Interviewer: The target is a bacterial GYD domain protein: MTKYLIQGTYTADGAKGLLAGGGSTRRQIVGDLVAQLGGSMEAFYFAFGESDVFAIVDVPDAATMTAIALTVGGSGAVAIETTVLITPEEVDAASGIAVNYTPPGG

The starting design is a 79-residue minibinder: STEEEEEEIFEDIYEALEEILDQIAEGNLDFNFEDKFERMRRSLRRIYELSGPGFEAELRQAILLFWIVYKLYMRAVSQ

This is the structural model for those sequences.
Amino acid sequence: MTKYLIQGTYTADGAKGLLAGGGSTRRQIVGDLVAQLGGSMEAFYFAFGESDVFAIVDVPDAATMTAIALTVGGSGAVAIETTVLITPEEVDAASGIAVNYTPPGG
Amino acid sequence: STEEEEEEIFEDIYEALEEILDQIAEGNLDFNFEDKFERMRRSLRRIYELSGPGFEAELRQAILLFWIVYKLYMRAVSQ
């Protein structure tokens, strides 16, 4: 399971849908989509800022996140950006990995 | 009553937001958007002044929608 931050910015068509359907409906629809794909939605918030909506999802792999991004972004309702999230525990585990590196020029 | 006045103001705001979104989607930037935004801003202030406990969530939603639509307008006119 890998966590992703999803940031969205509504198009005019997407904003019309939000106006008509409300925010809790959007949360439900996205949560159900993620669940169908074997994941879970940990957070969903609308925001005042450059991005209109933020979600955190936990999904099986990058292919699953790609399918979500193509489906949601391809609808024309919202432009999304995805960012892989790394837990503090995953950072800790990285410190235990031996790395042998020869810089260019030595 | 104050509750009835607030409901009418919200209805007017949502109707105006939908009209603005229609004009943006059609690419009609000659429409007088600034008058519409100013009137809605005054309506939101009026609700804020009138608000009872039953309308705080609706007020937050209306402000969020106003912000989203205003950003779309600003992006459209900057092109």

Where do they meet?

Designer: Binder helices 1 and 3 cover a helical stretch of the target, including A15, K16, L18 and L19. Helix 3 also reaches target F46, D52 and the loop carrying F48 and G49. Structures and outcomes alike are computed, not measured in a lab. Each step mutates the running best and is compared with it.

Interviewer: What do L72->A and R75->Q do in helix 3?

Designer: They score below the start. Binder L72 rests on target T11, while R75 grazes target T9, Y10 and E50. With both shortened, no reliable bound arrangement emerges.

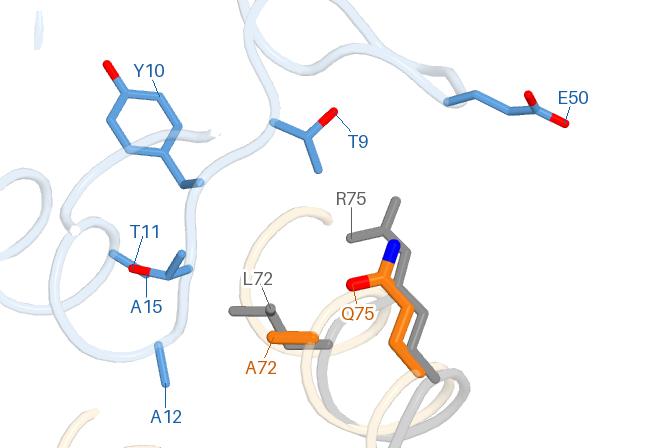
L72->A and R75->Q near target T9, Y10, T11 and E50, with old side chains gray, new ones orange and target residues blue. In every panel, a dashed line is a polar contact in that particular model; the text follows the consensus of the predictions, so the two can differ.

Interviewer: And E18->H in helix 1 with L65->A in helix 3?

Designer: The modelled interaction gets weaker. Both original residues touch target L19, and L65 also meets target L18. The binder's placement becomes uncertain, perhaps because alanine covers those leucines poorly.

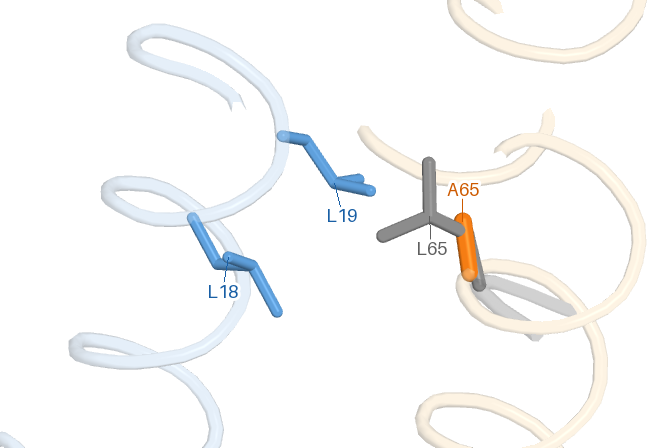
L65->A beside target L18 and L19.

Interviewer: What about Q61->F and W67->H, both in helix 3?

Designer: That scores far above the start and becomes the running best. Binder Q61 has no consistent partner, whereas phenylalanine lies against target L18, L19 and G22, plausibly burying greasy surface. H67 keeps tryptophan's contact with target F48 and adds a hydrogen bond to the target's G49 backbone.

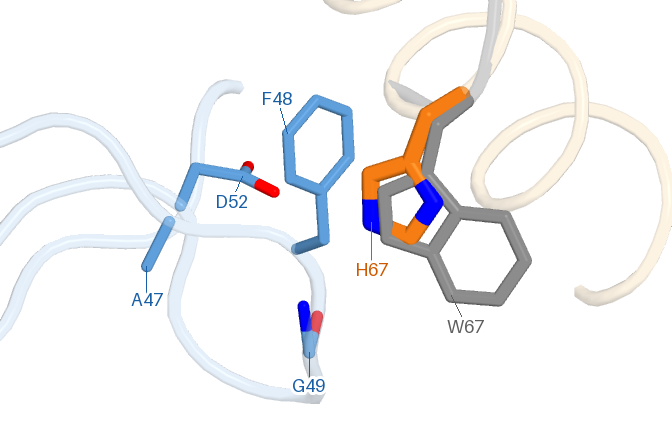
W67->H beside target F48 and G49.

Interviewer: What happens with H67->S?

Designer: It scores about level, so H67 stays. Serine still touches target F48 but loses the hydrogen bond. That bond seems dispensable, which points toward F61 as the source of the previous gain.

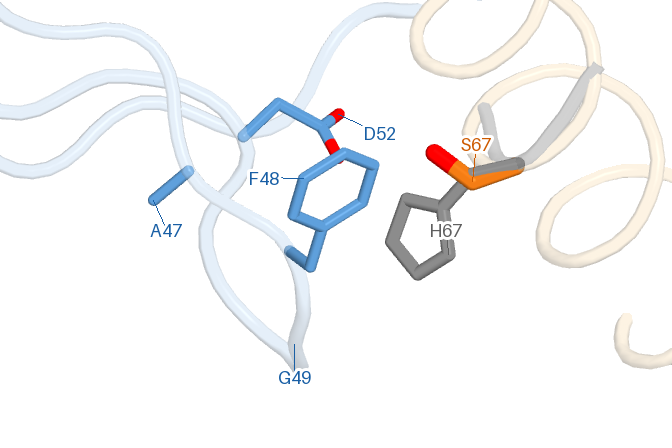
H67->S beside target F48 and G49.

Interviewer: How about L17->I, F61->Y, L64->E and L72->E?

Designer: The modelled interaction gets much weaker, with no dependable placement. Binder L64 normally sits on target F46 and F48, and L72 on target T11. Charges may suit those spots poorly, but the changes at 17 and 61, both by target L19, could also contribute.

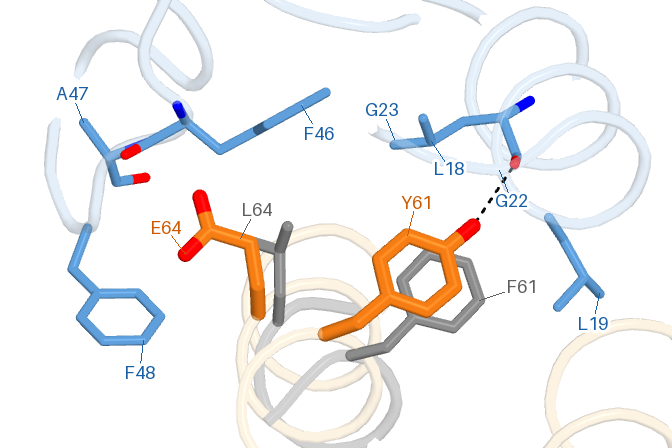
F61->Y and L64->E near target L18, L19, F46 and F48.

Interviewer: And L65->Y with L72->F?

Designer: Far below the running best. Rings replace the leucines facing target L18, L19 and T11, and the complex has no convincing arrangement. They may be too bulky.

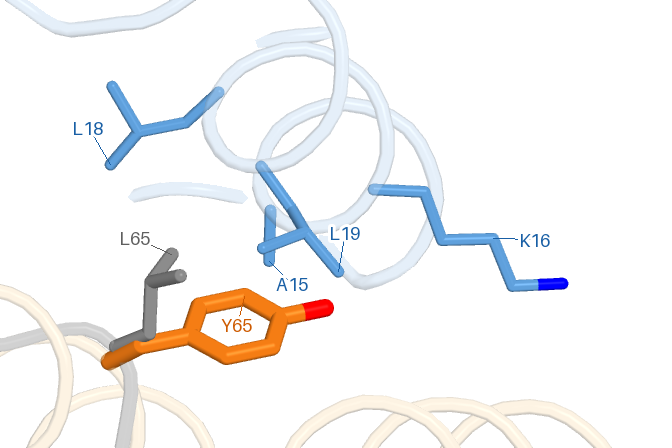
L65->Y near target A15, L18 and L19.

Interviewer: What comes of L17->F, L21->I, I63->G and I68->E?

Designer: A much weaker modelled interaction, with the binder's position unresolved. Beforehand, binder L17 brushes target L19, L21 covers target A12, A15 and K16, I63 meets target F48, and I68 meets target Y10 and D52. Glutamate could repel that aspartate, and glycine could loosen helix 3.

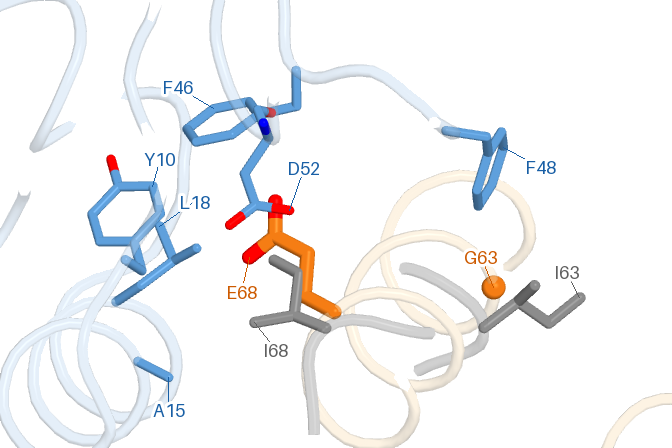
I68->E and I63->G near target Y10, F48 and D52.

Interviewer: What about D22->I with L65->F?

Designer: The pair scores far below the running best. Binder D22, in helix 1, gives up its salt bridge to target K16. F65 touches target A15 and L19 but leaves L18, and binder F61 and I24 lose target G22 and A12, respectively. Lost charge pairing and crowding are both plausible causes.

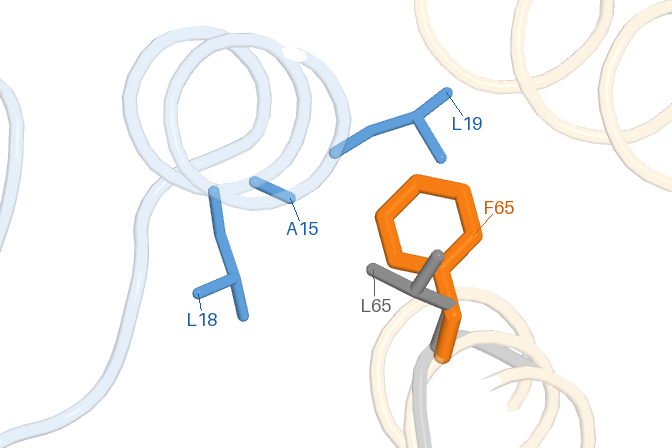
L65->F beside target A15, L18 and L19.

Interviewer: And Q23->N in helix 1?

Designer: Essentially no change, so it is not kept. Neither amide has a lasting contact with the target.

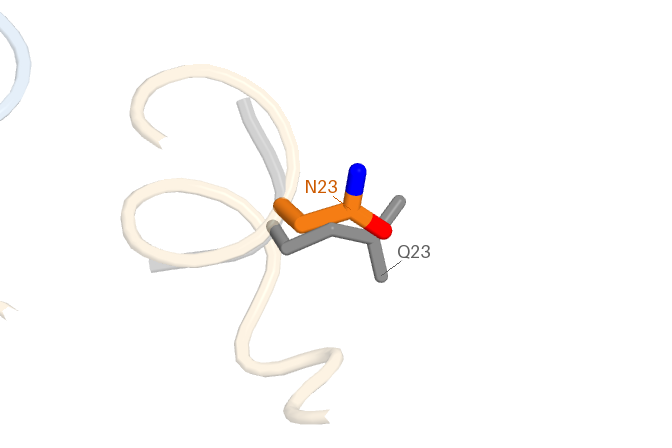
Q23->N, with no target residue close enough to draw.

Interviewer: How do F61->A and L65->Y fare?

Designer: The modelled interaction weakens. Y65 still meets target L18 and L19, but alanine loses the hold F61 has on those leucines and target G22. That fits a useful role for the ring at 61, though tyrosine may share the blame.

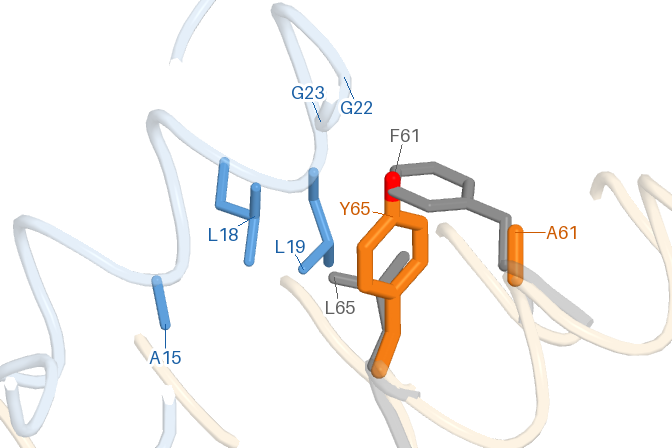
L65->Y and F61->A near target L18, L19 and G22.

Interviewer: And E18->I with L65->A?

Designer: It scores below the running best. Binder I18 settles against target K16 and L19, which glutamate only skims, but A65 no longer reaches target L18. The added packing apparently cannot make up for that.

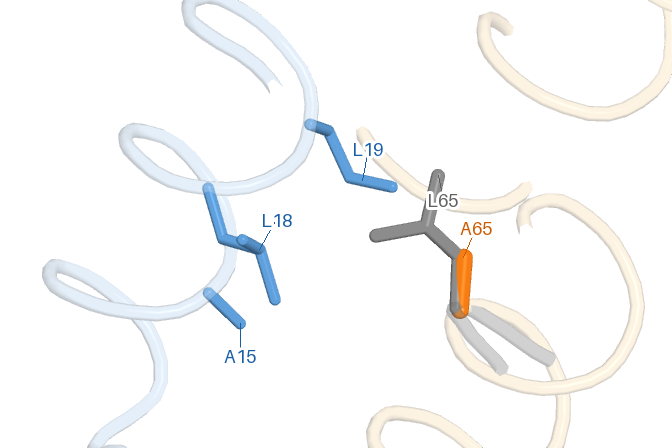
L65->A near target A15, L18 and L19.

Interviewer: What does L65->M do?

Designer: The modelled interaction gets stronger, and M65 joins the running best. It keeps leucine's contacts with target L18 and L19 and adds target A15. A flexible, unbranched hydrophobic chain probably fits this patch more fully.

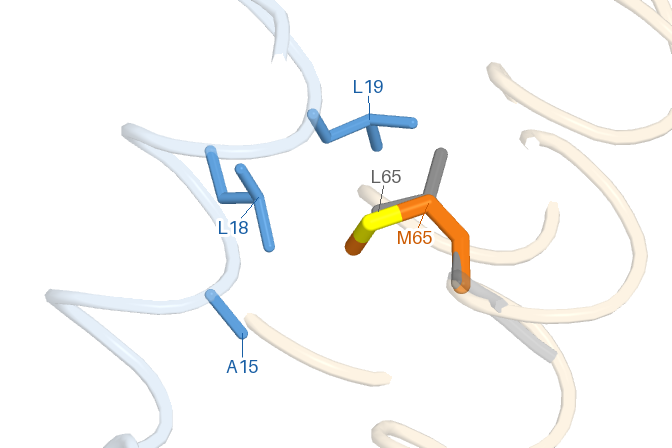
L65->M beside target A15, L18 and L19.

Interviewer: What about I24->L in helix 1 and I63->M in helix 3?

Designer: They score above the running best, and both carry forward. Their own contacts, with target A12 and F48 respectively, get lighter, so those don't explain it. Binder L17 now rests on target L19, and L72 on target A12, hinting at a small repositioning.

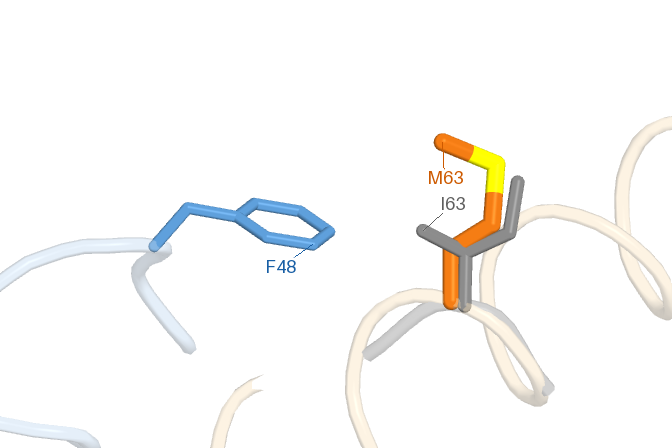
I63->M beside target F48.

Interviewer: And L64->M with K71->Y?

Designer: The modelled interaction gets far weaker. M64 keeps target F46 and F48 and adds target L18. However, binder K71 in helix 3 forms a salt bridge with target D52 and hydrogen bonds to the target's G49 and E50 backbone, while tyrosine merely leans on that loop. Binder R75 also loses its backbone bond to target E50. These polar losses are the likelier cause.

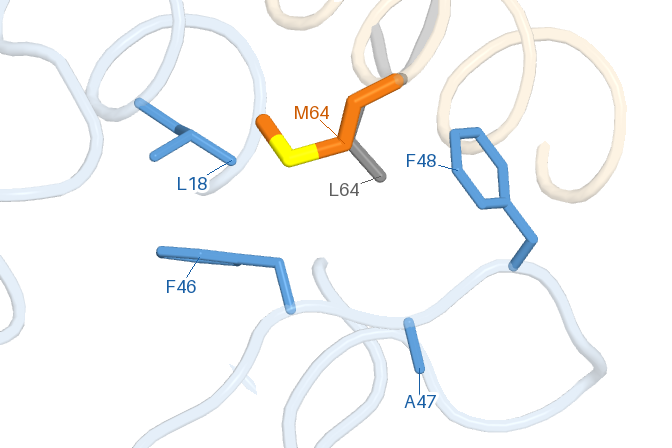
L64->M near target L18, F46 and F48.

Interviewer: What happens on reverting with M65->L and H67->W?

Designer: The design scores below the running best. Binder L65 loses target A15, and L17 slips off target L19. W67 makes the same contacts as histidine, hydrogen bond included, so position 65 is probably responsible.

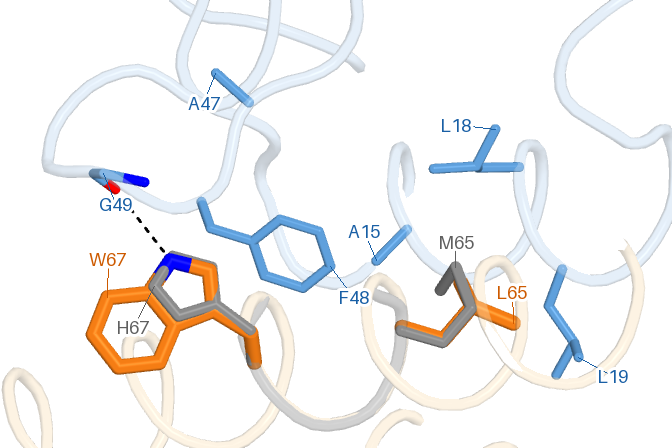
H67->W and M65->L near target A15, L18, L19, F48 and G49.

Interviewer: How about E18->T and M65->K?

Designer: Far below the running best. Binder T18, like glutamate, only grazes target L19. K65 keeps that leucine but loses target A15 and L18, while binder Y14 and F61 come off target L19. A charge likely sits badly on this nonpolar patch.

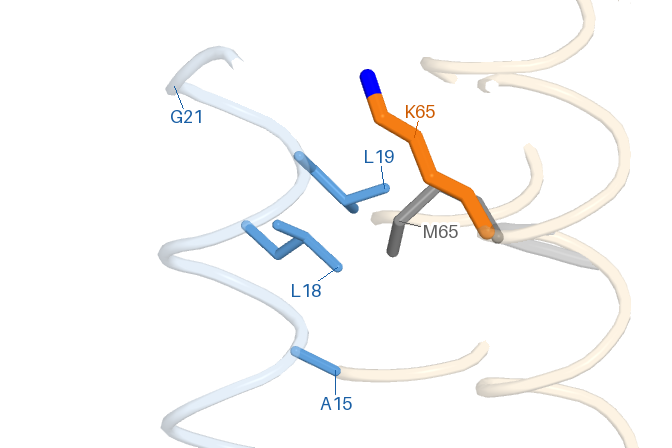
M65->K near target A15, L18 and L19.

Interviewer: And E6->T in helix 1?

Designer: It scores about the same, and E6 stays. Neither residue steadily engages the target.

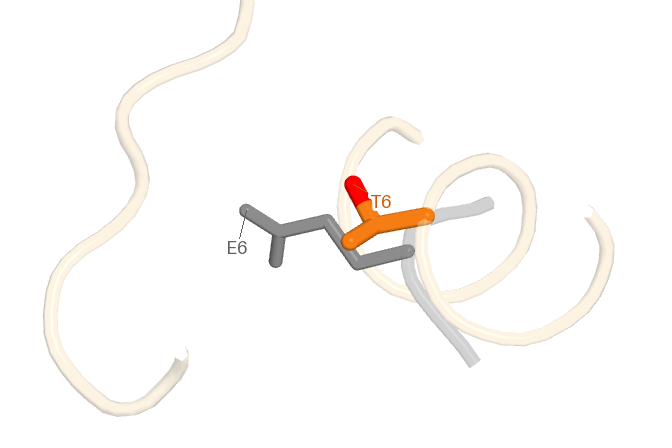
E6->T, with no target residue near enough to show.

Interviewer: What about D22->Q, F61->Y, I68->F and L72->Q?

Designer: The modelled interaction becomes much weaker, with no trustworthy placement. Glutamine at 22 cannot form the salt bridge to target K16. The other mutations alter side chains resting on target L19 and G22, Y10 and D52, and T11 and A12, so no single cause stands out.

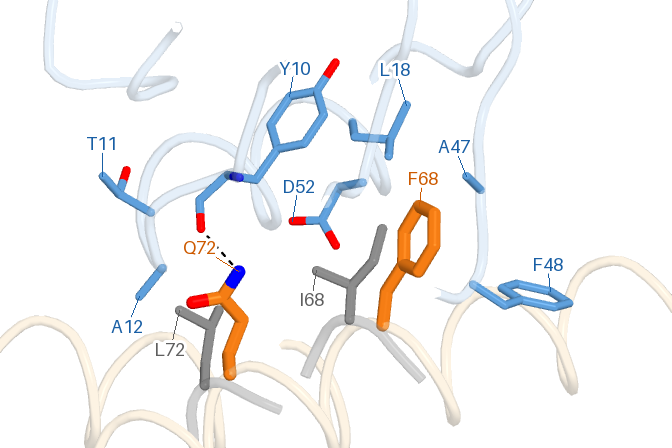
I68->F and L72->Q near target Y10, T11, A12 and D52.

Interviewer: And T2->M, E11->A and Y14->K in helix 1, with M63->E?

Designer: Together they score above the running best, and all are kept. Binder positions 2 and 11 have no regular target contact before or after. K14 touches target L19, as tyrosine does. E63 sits more fully on target F48 than methionine, and binder R60 joins it. The carbon stems of these charged residues may cover that ring, though no mutation can be credited alone.

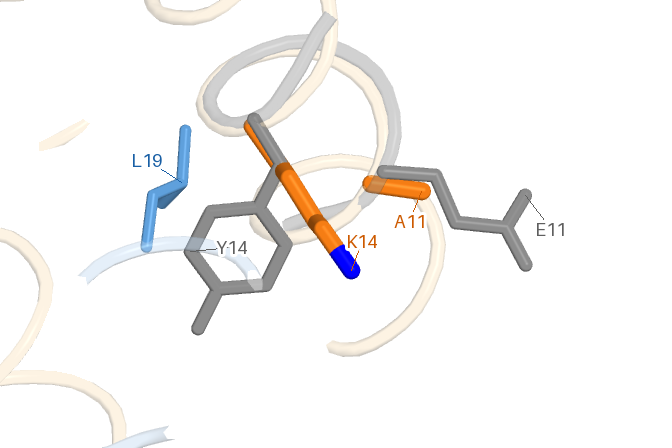
Y14->K and E11->A, with target L19.

Interviewer: Which design is best overall?

Designer: That one. It scores far above the start, with a confidently predicted interface: SMEEEEEEIFADIKEALEEILDQLAEGNLDFNFEDKFERMRRSLRRIYELSGPGFEAELRFAELMFHIVYKLYMRAVSQ

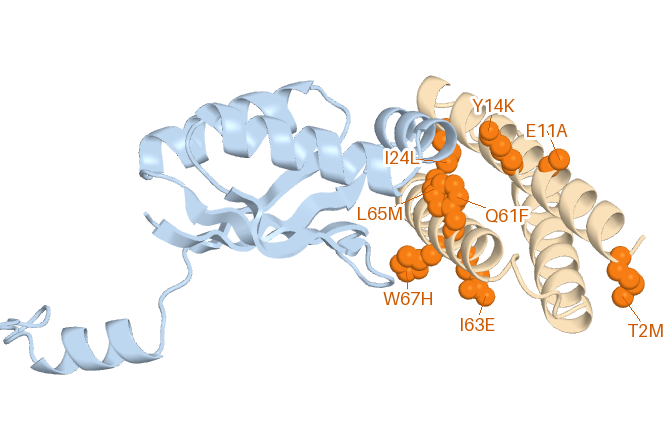
The whole final complex, target pale blue and binder pale orange, with side chains that differ from the start as orange spheres.

Interviewer: So what does this target want from a binder?

Designer: The predictions favor hydrophobic cover for target A15, L18 and L19, with phenylalanine at binder position 61 and methionine at 65. The case for methionine is clearest, because that mutation is made alone. Designs with alanine, lysine or an aromatic ring at 65 all score lower, though always alongside other mutations.

They also favor keeping aliphatic side chains across the site: binder L21 on target A12, A15 and K16, L64 on target F46 and F48, I68 on target Y10 and D52, and L72 on target T11 and A12. Binder D22 and K71 supply opposite charges for target K16 and D52, and K71 also bonds to the loop backbone. That evidence comes from combined mutations too.

Binder positions 6, 23 and 67 look tolerant, and 14 and 63 can carry charge. The predictions argue against putting charge on the central hydrophobic contacts, shrinking those side chains, or giving up the salt bridges.